A tryptophan in a loop, with leucines and aspartates close by, was the most distinctive residue of this site on 6-carboxytetrahydropterin synthase from Gammaproteobacteria. The binder was an 89-residue helical minibinder. All structures and binding outcomes described here came from computation, and none was measured.

Target sequence: MWKERRFEAATRLSHAPEGDPRRSLHGHSYIVRLHLTAPLDELLGWTVDYGDVKSLFKPAYDQLDHFRLDEIAGMESGNTPSVLRWIRSQMAETLPQLDRIDLYESPGCGGFLQWGENGPALPADLR

Starting binder, the first reference: ARREVRRIQREIMRTLRNPSPDSPRRLRRGLMRIRRIVKRLGSLAALALITQLRVAVARQVLARGRSPRLVRRWERRALRVQRRMLAVV

Predicted starting complex, target first:
Amino acid sequence: MWKERRFEAATRLSHAPEGDPRRSLHGHSYIVRLHLTAPLDELLGWTVDYGDVKSLFKPAYDQLDHFRLDEIAGMESGNTPSVLRWIRSQMAETLPQLDRIDLYESPGCGGFLQWGENGPALPADLR
Amino acid sequence: ARREVRRIQREIMRTLRNPSPDSPRRLRRGLMRIRRIVKRLGSLAALALITQLRVAVARQVLARGRSPRLVRRWERRALRVQRRMLAVV
């Protein structure tokens, strides 16, 4: 199961090679997708409430939307892997069922972070 | 609100300690009732804690008949989360 949101943000890669246009401040229309482990929901016979996911993501979302990602406290750099790790750091304890995050900078361009084997939902031998 | 949450939390712990074929349904009902109270209070901290409690409860149920150590571990986790929840409701 997953919940998706869009946000507008600026970034820069100050350590990129000379001549790389990403060294300058530039913007993207990002799509972030939070994936939640479904088998845990089935065990107790209920489904995740997408409104709750939205509410719990809002504090992290509000730091991303309309900001410079390279300036966020705890952000390693303005690149996609750093943003993915930052989002995980904000959400992993709050949403224990979260086991993958996708981040798209543009249509067809992005990355993901996945940690399902040690995820909050189920031991591997019970999946 | 705090008294009702505590009462439901006690019911959850009794169910975890005394499993039956009806345990998943009873646990679901208790968790959903706490969630409803928490949503009306508007506390994000309590909302996050109910998601953590749900996972701890489900993992304790899964550990039954497989690992007594994991049963105790997830039961203790559920208690810790419940105490934190009472501090914010």
């Amino acid at each position: 199961m997953w919940k998706e949101r869009r946000f507008e943000a600026a970034t820069r890669l100050s350590h990129a090679p000379e001549g790389d246009p990403r060294r300058s401040l530039h913007g993207h229309s990002y799509i972030v997708r939070l994936h939640l482990t479904a088998p845990l929901d089935e065990l107790l016979g209920w489904t995740v409430d997408y409104g709750d996911v939205k509410s719990l993501f809002k504090p992290a979302y509000d730091q991303l939307d309309h900001f410079r990602l390279d300036e966020i406290a705890g952000m390693e750099s303005g690149n996609t892997p750093s943003v993915l790790r930052w989002i995980r750091s904000q959400m992993a304890e709050t949403l224990p069922q979260l086991d993958r995050i996708d981040l798209y900078e543009s249509p067809g361009c992005g990355g993901f972070l996945q940690w399902g084997e040690n995820g909050p939902a189920l031991p591997a031998d019970l999946r | 609100a705090r008294r009702e949450v505590r009462r439901i939390q006690r019911e959850i712990m009794r169910t975890l300690r005394n499993p039956s074929p009806d345990s998943p349904r009873r646990l679901r009902r208790g968790l959903m009732r706490i969630r409803r109270i928490v949503k009306r209070l508007g506390s994000l901290a309590a909302l996050a804690l109910i998601t953590q409690l749900r996972v701890a409860v489900a993992r304790q149920v899964l550990a039954r008949g497989r690992s007594p150590r994991l049963v105790r571990r997830w039961e203790r986790r559920a208690l810790r989360v419940q105490r934190r929840m009472l501090a914010v409701v």

The first mutant carried R28K in helix 2, where the binder's arginine had rested against target G45 and W46 and hydrogen-bonded to the G45 backbone. The prediction was essentially unchanged, and the reference stayed. Lysine touched the same residues without the hydrogen bond, suggesting that this bond counted for little.

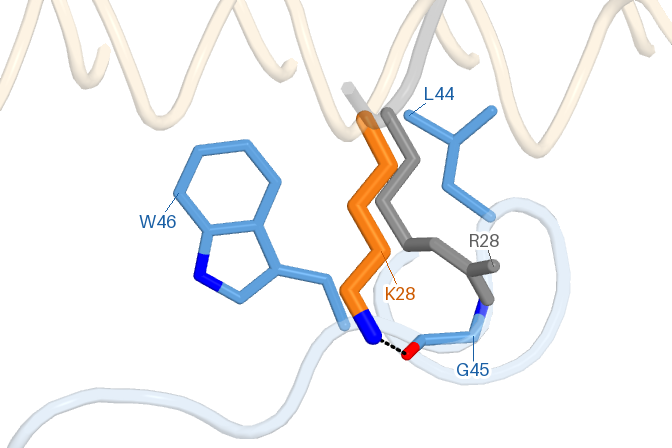
R28K beside target L44, G45 and W46, with the old side chain gray, the new one orange and target residues blue. These views use one predicted model apiece and draw its polar contacts as dashes; the text counts only contacts that most of the models share.

T51Y and R54Q were made together in helix 3. T51 had hydrogen-bonded to the backbone of target T94, while R54 had a salt bridge to target D41, a contact with W46 and a hydrogen bond to Q97. The modelled interface improved greatly, and this mutant became the reference. Y51 lay against target W46, V48, D52, L95 and Q97, hydrogen-bonded to D52 and the D49 backbone, and bonded to Q97 through its own backbone. Q54 gave up the salt bridge but kept the other contacts. Nearby, binder R35 left the target's aspartates for the T47 backbone. The tyrosine probably filled space that threonine could not reach, although its share of the gain could not be separated from the glutamine's.

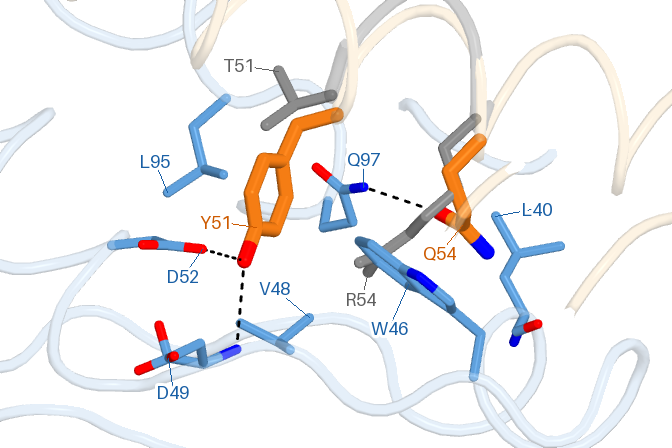
T51Y and R54Q among target W46, V48, D49, D52, L95 and Q97.

Y51L replaced that tyrosine, and L62V shortened a helix 3 leucine that had touched target L43 and L122. This mutant came out far behind in the prediction. L51 reached only target L56, and V62 scarcely met L43. The loss of the ring and its hydrogen bonds was a likely cause, but the smaller valine may have contributed.

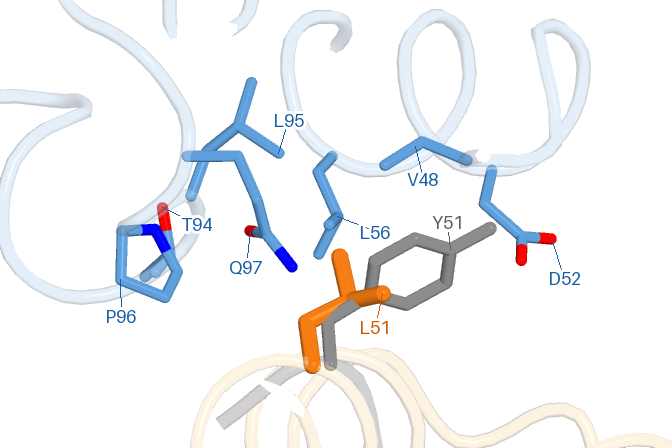
Y51L with target V48, D52, L56, L95 and Q97.

In helix 2, L27I and R28Y changed a leucine that had touched target L44 and an arginine that had lain along L44, G45 and W46. The pair finished about level with the reference and was not kept. Both new residues contacted target W46, and Y28 hydrogen-bonded to T47, while binder R35 lost its own bond there. One set of loop contacts seemed to have been traded for another of similar worth.

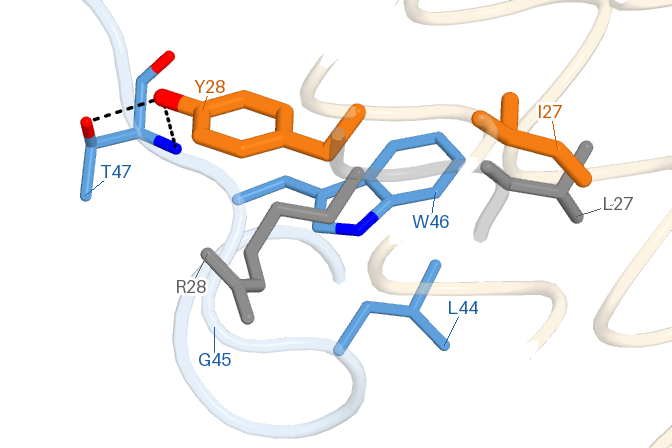
R28Y and L27I beside target L44, G45, W46 and T47.

The next mutant combined Y51W, at the tyrosine bonded to target D49 and D52, with V55Q, at a helix 3 valine that had sat against target L40, P96 and Q97. The modelled interface deteriorated sharply. W51 made broad contact and still bonded to target D52, but not to the D49 backbone, and Q55 retained only P96. The larger ring may have fitted poorly, or a polar amide may have been ill suited to the valine's largely nonpolar surroundings.

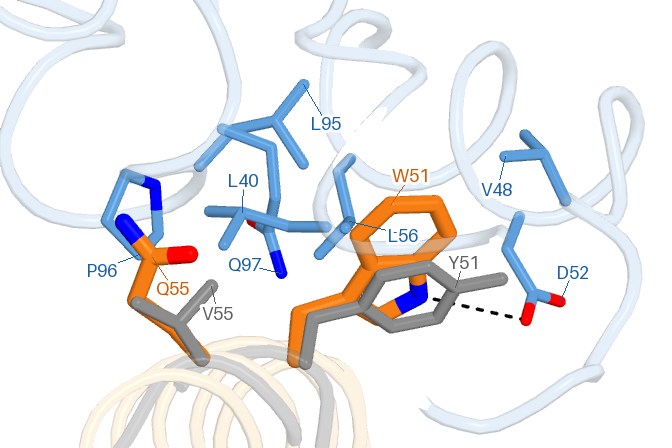
Y51W and V55Q with target L40, D52, L95, P96 and Q97.

L31K and A58D put charges where binder L31 had touched target W46 and binder A58 had faced target L40 and L44. The prediction placed this mutant behind the reference. The binder shifted, with K31 only grazing target G45 and D58 grazing P39 and W46. Either charge could have been costly against such hydrophobic neighbours.

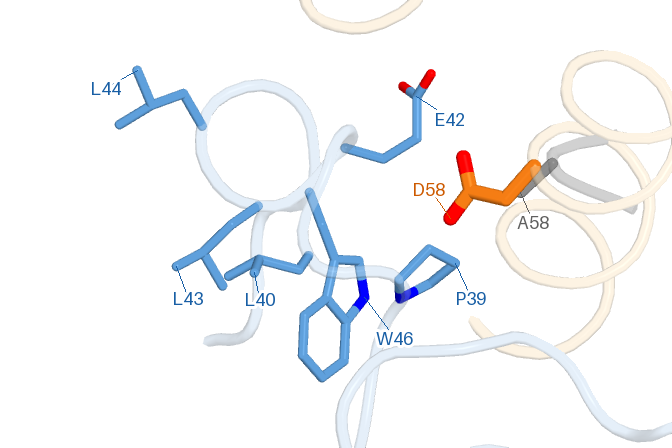
A58D near target P39, L40, L44 and W46.

Y51A cut the tyrosine beside target V48 and L95 down to a methyl group, and R66P altered a binder loop residue that had just brushed target L126. Together they came out far behind. A51 made only marginal contact with target T94, P96 and Q97, and P66 made none consistently. The emptied tyrosine site offered a plausible explanation, though proline could also have distorted the loop.

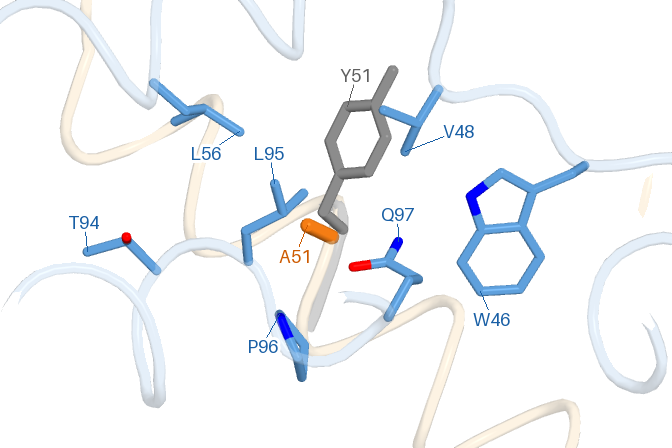
Y51A with target V48, T94, L95, P96 and Q97.

L27R, made alone, replaced the helix 2 leucine that had leaned on target L44. The modelled interface deteriorated severely, and the binder could no longer be placed reliably. Since isoleucine had been tolerated here alongside R28Y, the position appeared to need a nonpolar side chain.

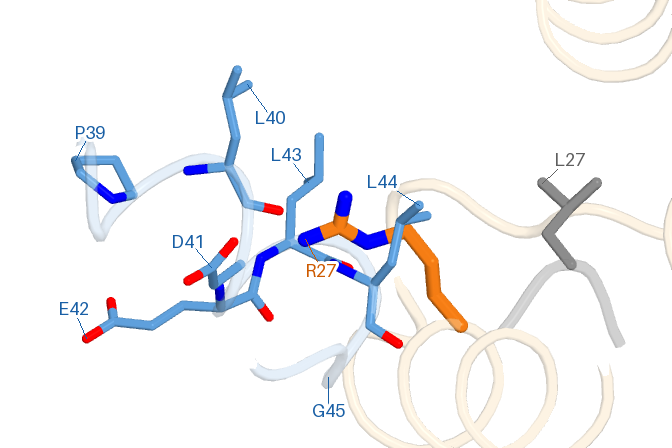
L27R laid onto the reference pose, near target L43, L44 and G45.

R66Q changed only the loop arginine at the edge of target L126. It fell far behind in the prediction, with no dependable binding arrangement. So faint an original contact did not explain so large an effect.

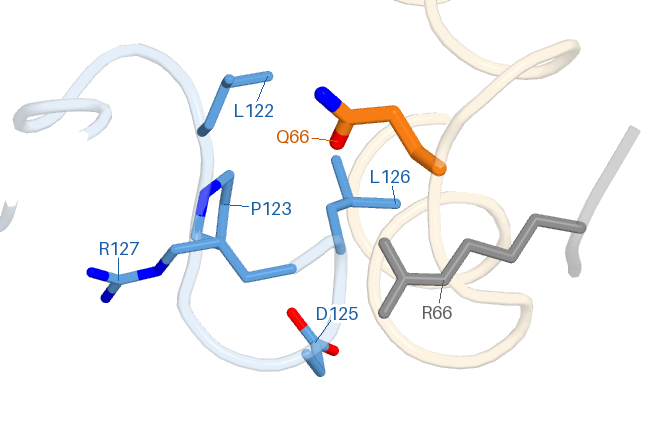
R66Q laid onto the reference pose, near target D125, L126 and R127.

With L47N, an amide took the place of a helix 3 leucine that had rested on target D52 and L56. A large deterioration of the modelled interface followed. N47 hydrogen-bonded to D52 but no longer reached L56, so the polar bond apparently did not repay the lost hydrophobic contact.

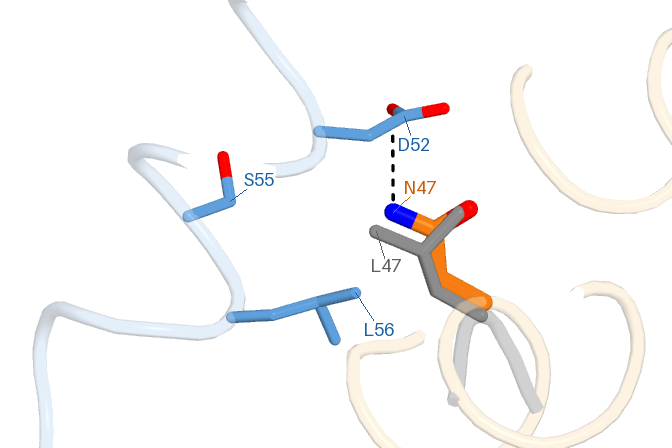
L47N beside target D52, S55 and L56.

A58R lengthened the binder alanine that had faced target L40 and L44. The mutant came out behind the reference. R58 formed a salt bridge with target D41 and still touched L44, but lost L40. Taken with the mutant containing A58D, this suggested that a small nonpolar residue suited the spot better than a charge of either sign.

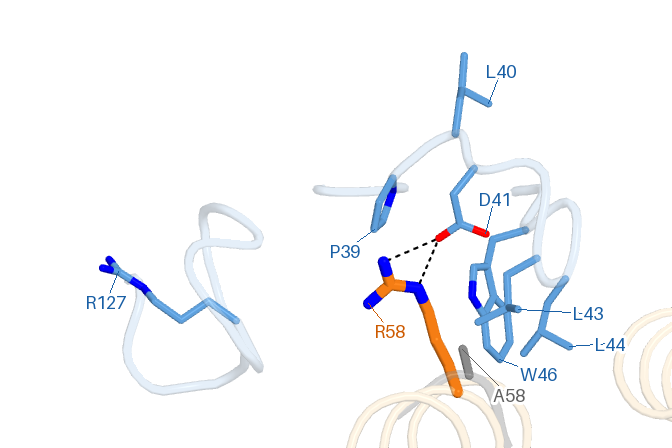
A58R with target L40, D41 and L44.

A48S and Y51S placed serines in helix 3, at an alanine that had touched target T94 and at the tyrosine that had spanned V48, D52, L95 and Q97. The modelled interface deteriorated greatly. S48 added a hydrogen bond to the target's T94 backbone, whereas S51 only skimmed L56, L95, P96 and Q97. A hydroxyl on so short a side chain probably could not stand in for tyrosine's.

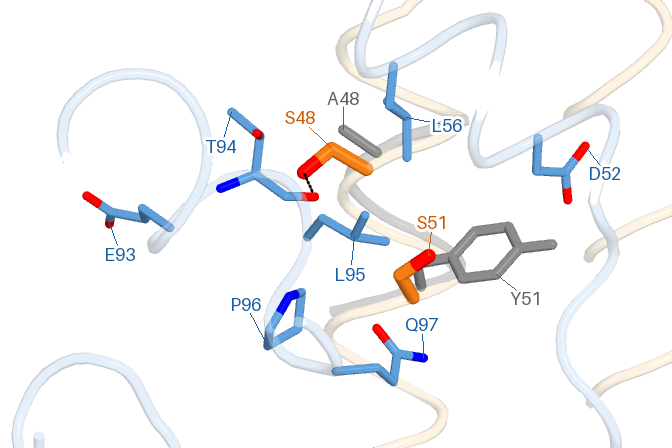
Y51S and A48S among target D52, L56, T94, L95 and Q97.

V61G removed a helix 3 side chain that had met target L43. In the prediction it trailed the reference by a wide margin, and no convincing placement emerged. Glycine may have both erased a hydrophobic contact and loosened the helix.

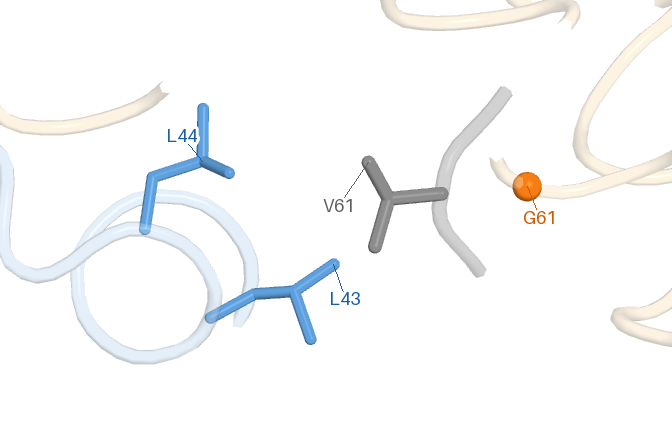
V61G laid onto the reference pose, beside target L43 and L44.

R35Y was paired with R59K. Binder R35 had lain against target W46 and bonded to the T47 backbone, and binder R59 had touched target P123. This mutant came out far behind, and its position on the target was uncertain. Exchanging a flexible cation for a rigid ring near the target's aspartates was the more drastic change, but neither mutation was tested alone.

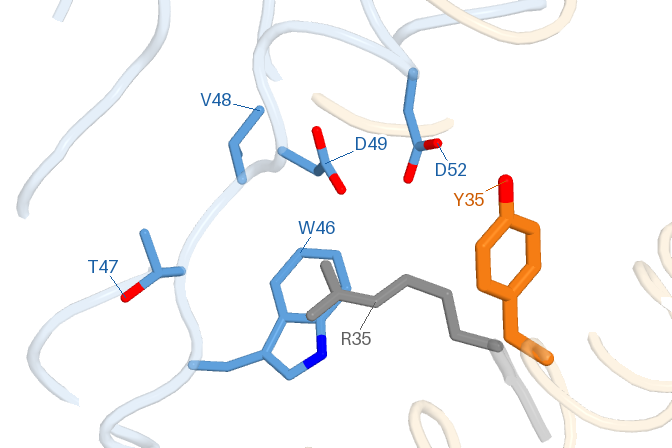
R35Y laid onto the reference pose, near target W46, T47, D49 and D52.

A48S was then made by itself, at the alanine next to target T94. The modelled interface improved, and the mutant became the reference. Serine preserved the contact and added a hydrogen bond to the T94 backbone, probably gaining a polar anchor for very little extra bulk. This also pointed to Y51S as the liability in the earlier serine pair.

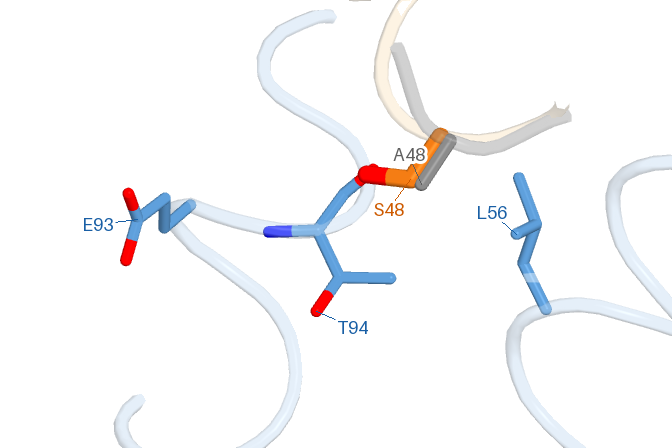
A48S beside target L56, E93 and T94.

On this background, Y51W alone replaced the tyrosine that had hydrogen-bonded to target D49, D52 and Q97. The prediction put it far behind. W51 fitted against target V48, D52, L56, L95 and Q97 but made none of those bonds. Both tryptophan mutants lacked the bond to the D49 backbone, which suggested that aromatic bulk was insufficient without tyrosine's shape and well-placed hydroxyl.

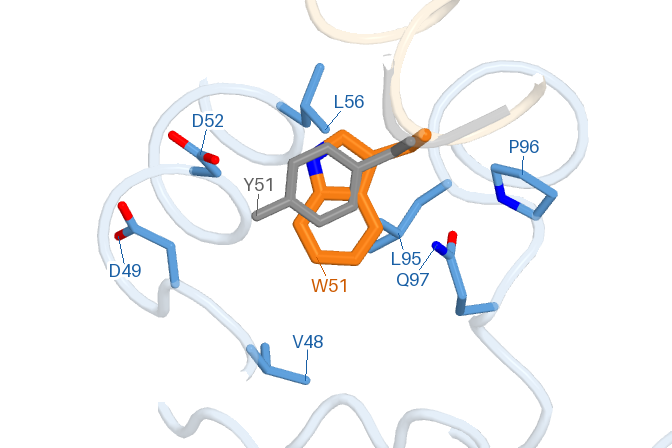
Y51W among target V48, D49, D52, L56, L95 and Q97.

Q54Y replaced a helix 3 glutamine that had touched target W46 and hydrogen-bonded to Q97 and the L40 backbone. The modelled interface deteriorated steeply, leaving no trustworthy pose. The ring was perhaps too bulky for this space and unable to reproduce the amide's bonds.

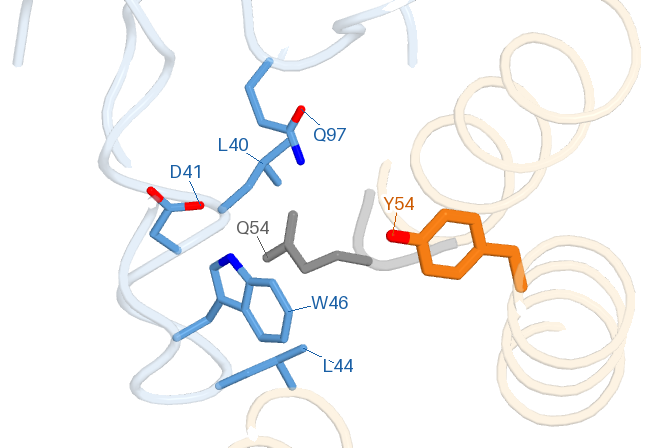
Q54Y laid onto the reference pose, near target L40, W46 and Q97.

The best design overall carried A48S, T51Y and R54Q. It came out far ahead of the starting binder in the prediction, with a confidently modelled interface.

Final binder: ARREVRRIQREIMRTLRNPSPDSPRRLRRGLMRIRRIVKRLGSLAALSLIYQLQVAVARQVLARGRSPRLVRRWERRALRVQRRMLAVV

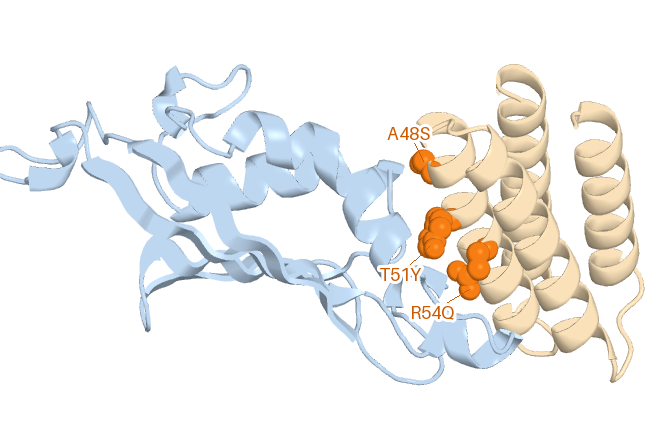
The whole final complex, with the target pale blue, the binder pale orange and the side chains from A48S, T51Y and R54Q as orange spheres.

The predictions favored a binder anchored by helix 3, with tyrosine at position 51 lying against target V48 and L95 and bonding to D52 and the D49 backbone. Around it, they favored serine at 48 for the target's T94 backbone and a slender polar residue, here glutamine, at 54 beside target W46 and Q97. Nonpolar binder residues suited the target's leucines: L47 on L56, V55 and a small A58 on L40, L27 on L44, and V61 and L62 on L43. From helix 2, binder L31 and R35 covered target W46 and K39 paired with target D49 and D52, while position 28 tolerated other large side chains. The evidence for binder positions 31, 35, 55 and 62 came only from paired mutations, and K39 was never varied.

The changes to avoid, by these predictions, were a smaller residue or tryptophan at binder position 51, tyrosine at 54, glycine at 61, and charges or amides facing the target's leucines at 27, 47 and 58, even where they offered a new salt bridge or hydrogen bond. Keeping binder R66 was also favored, for reasons its contacts did not reveal.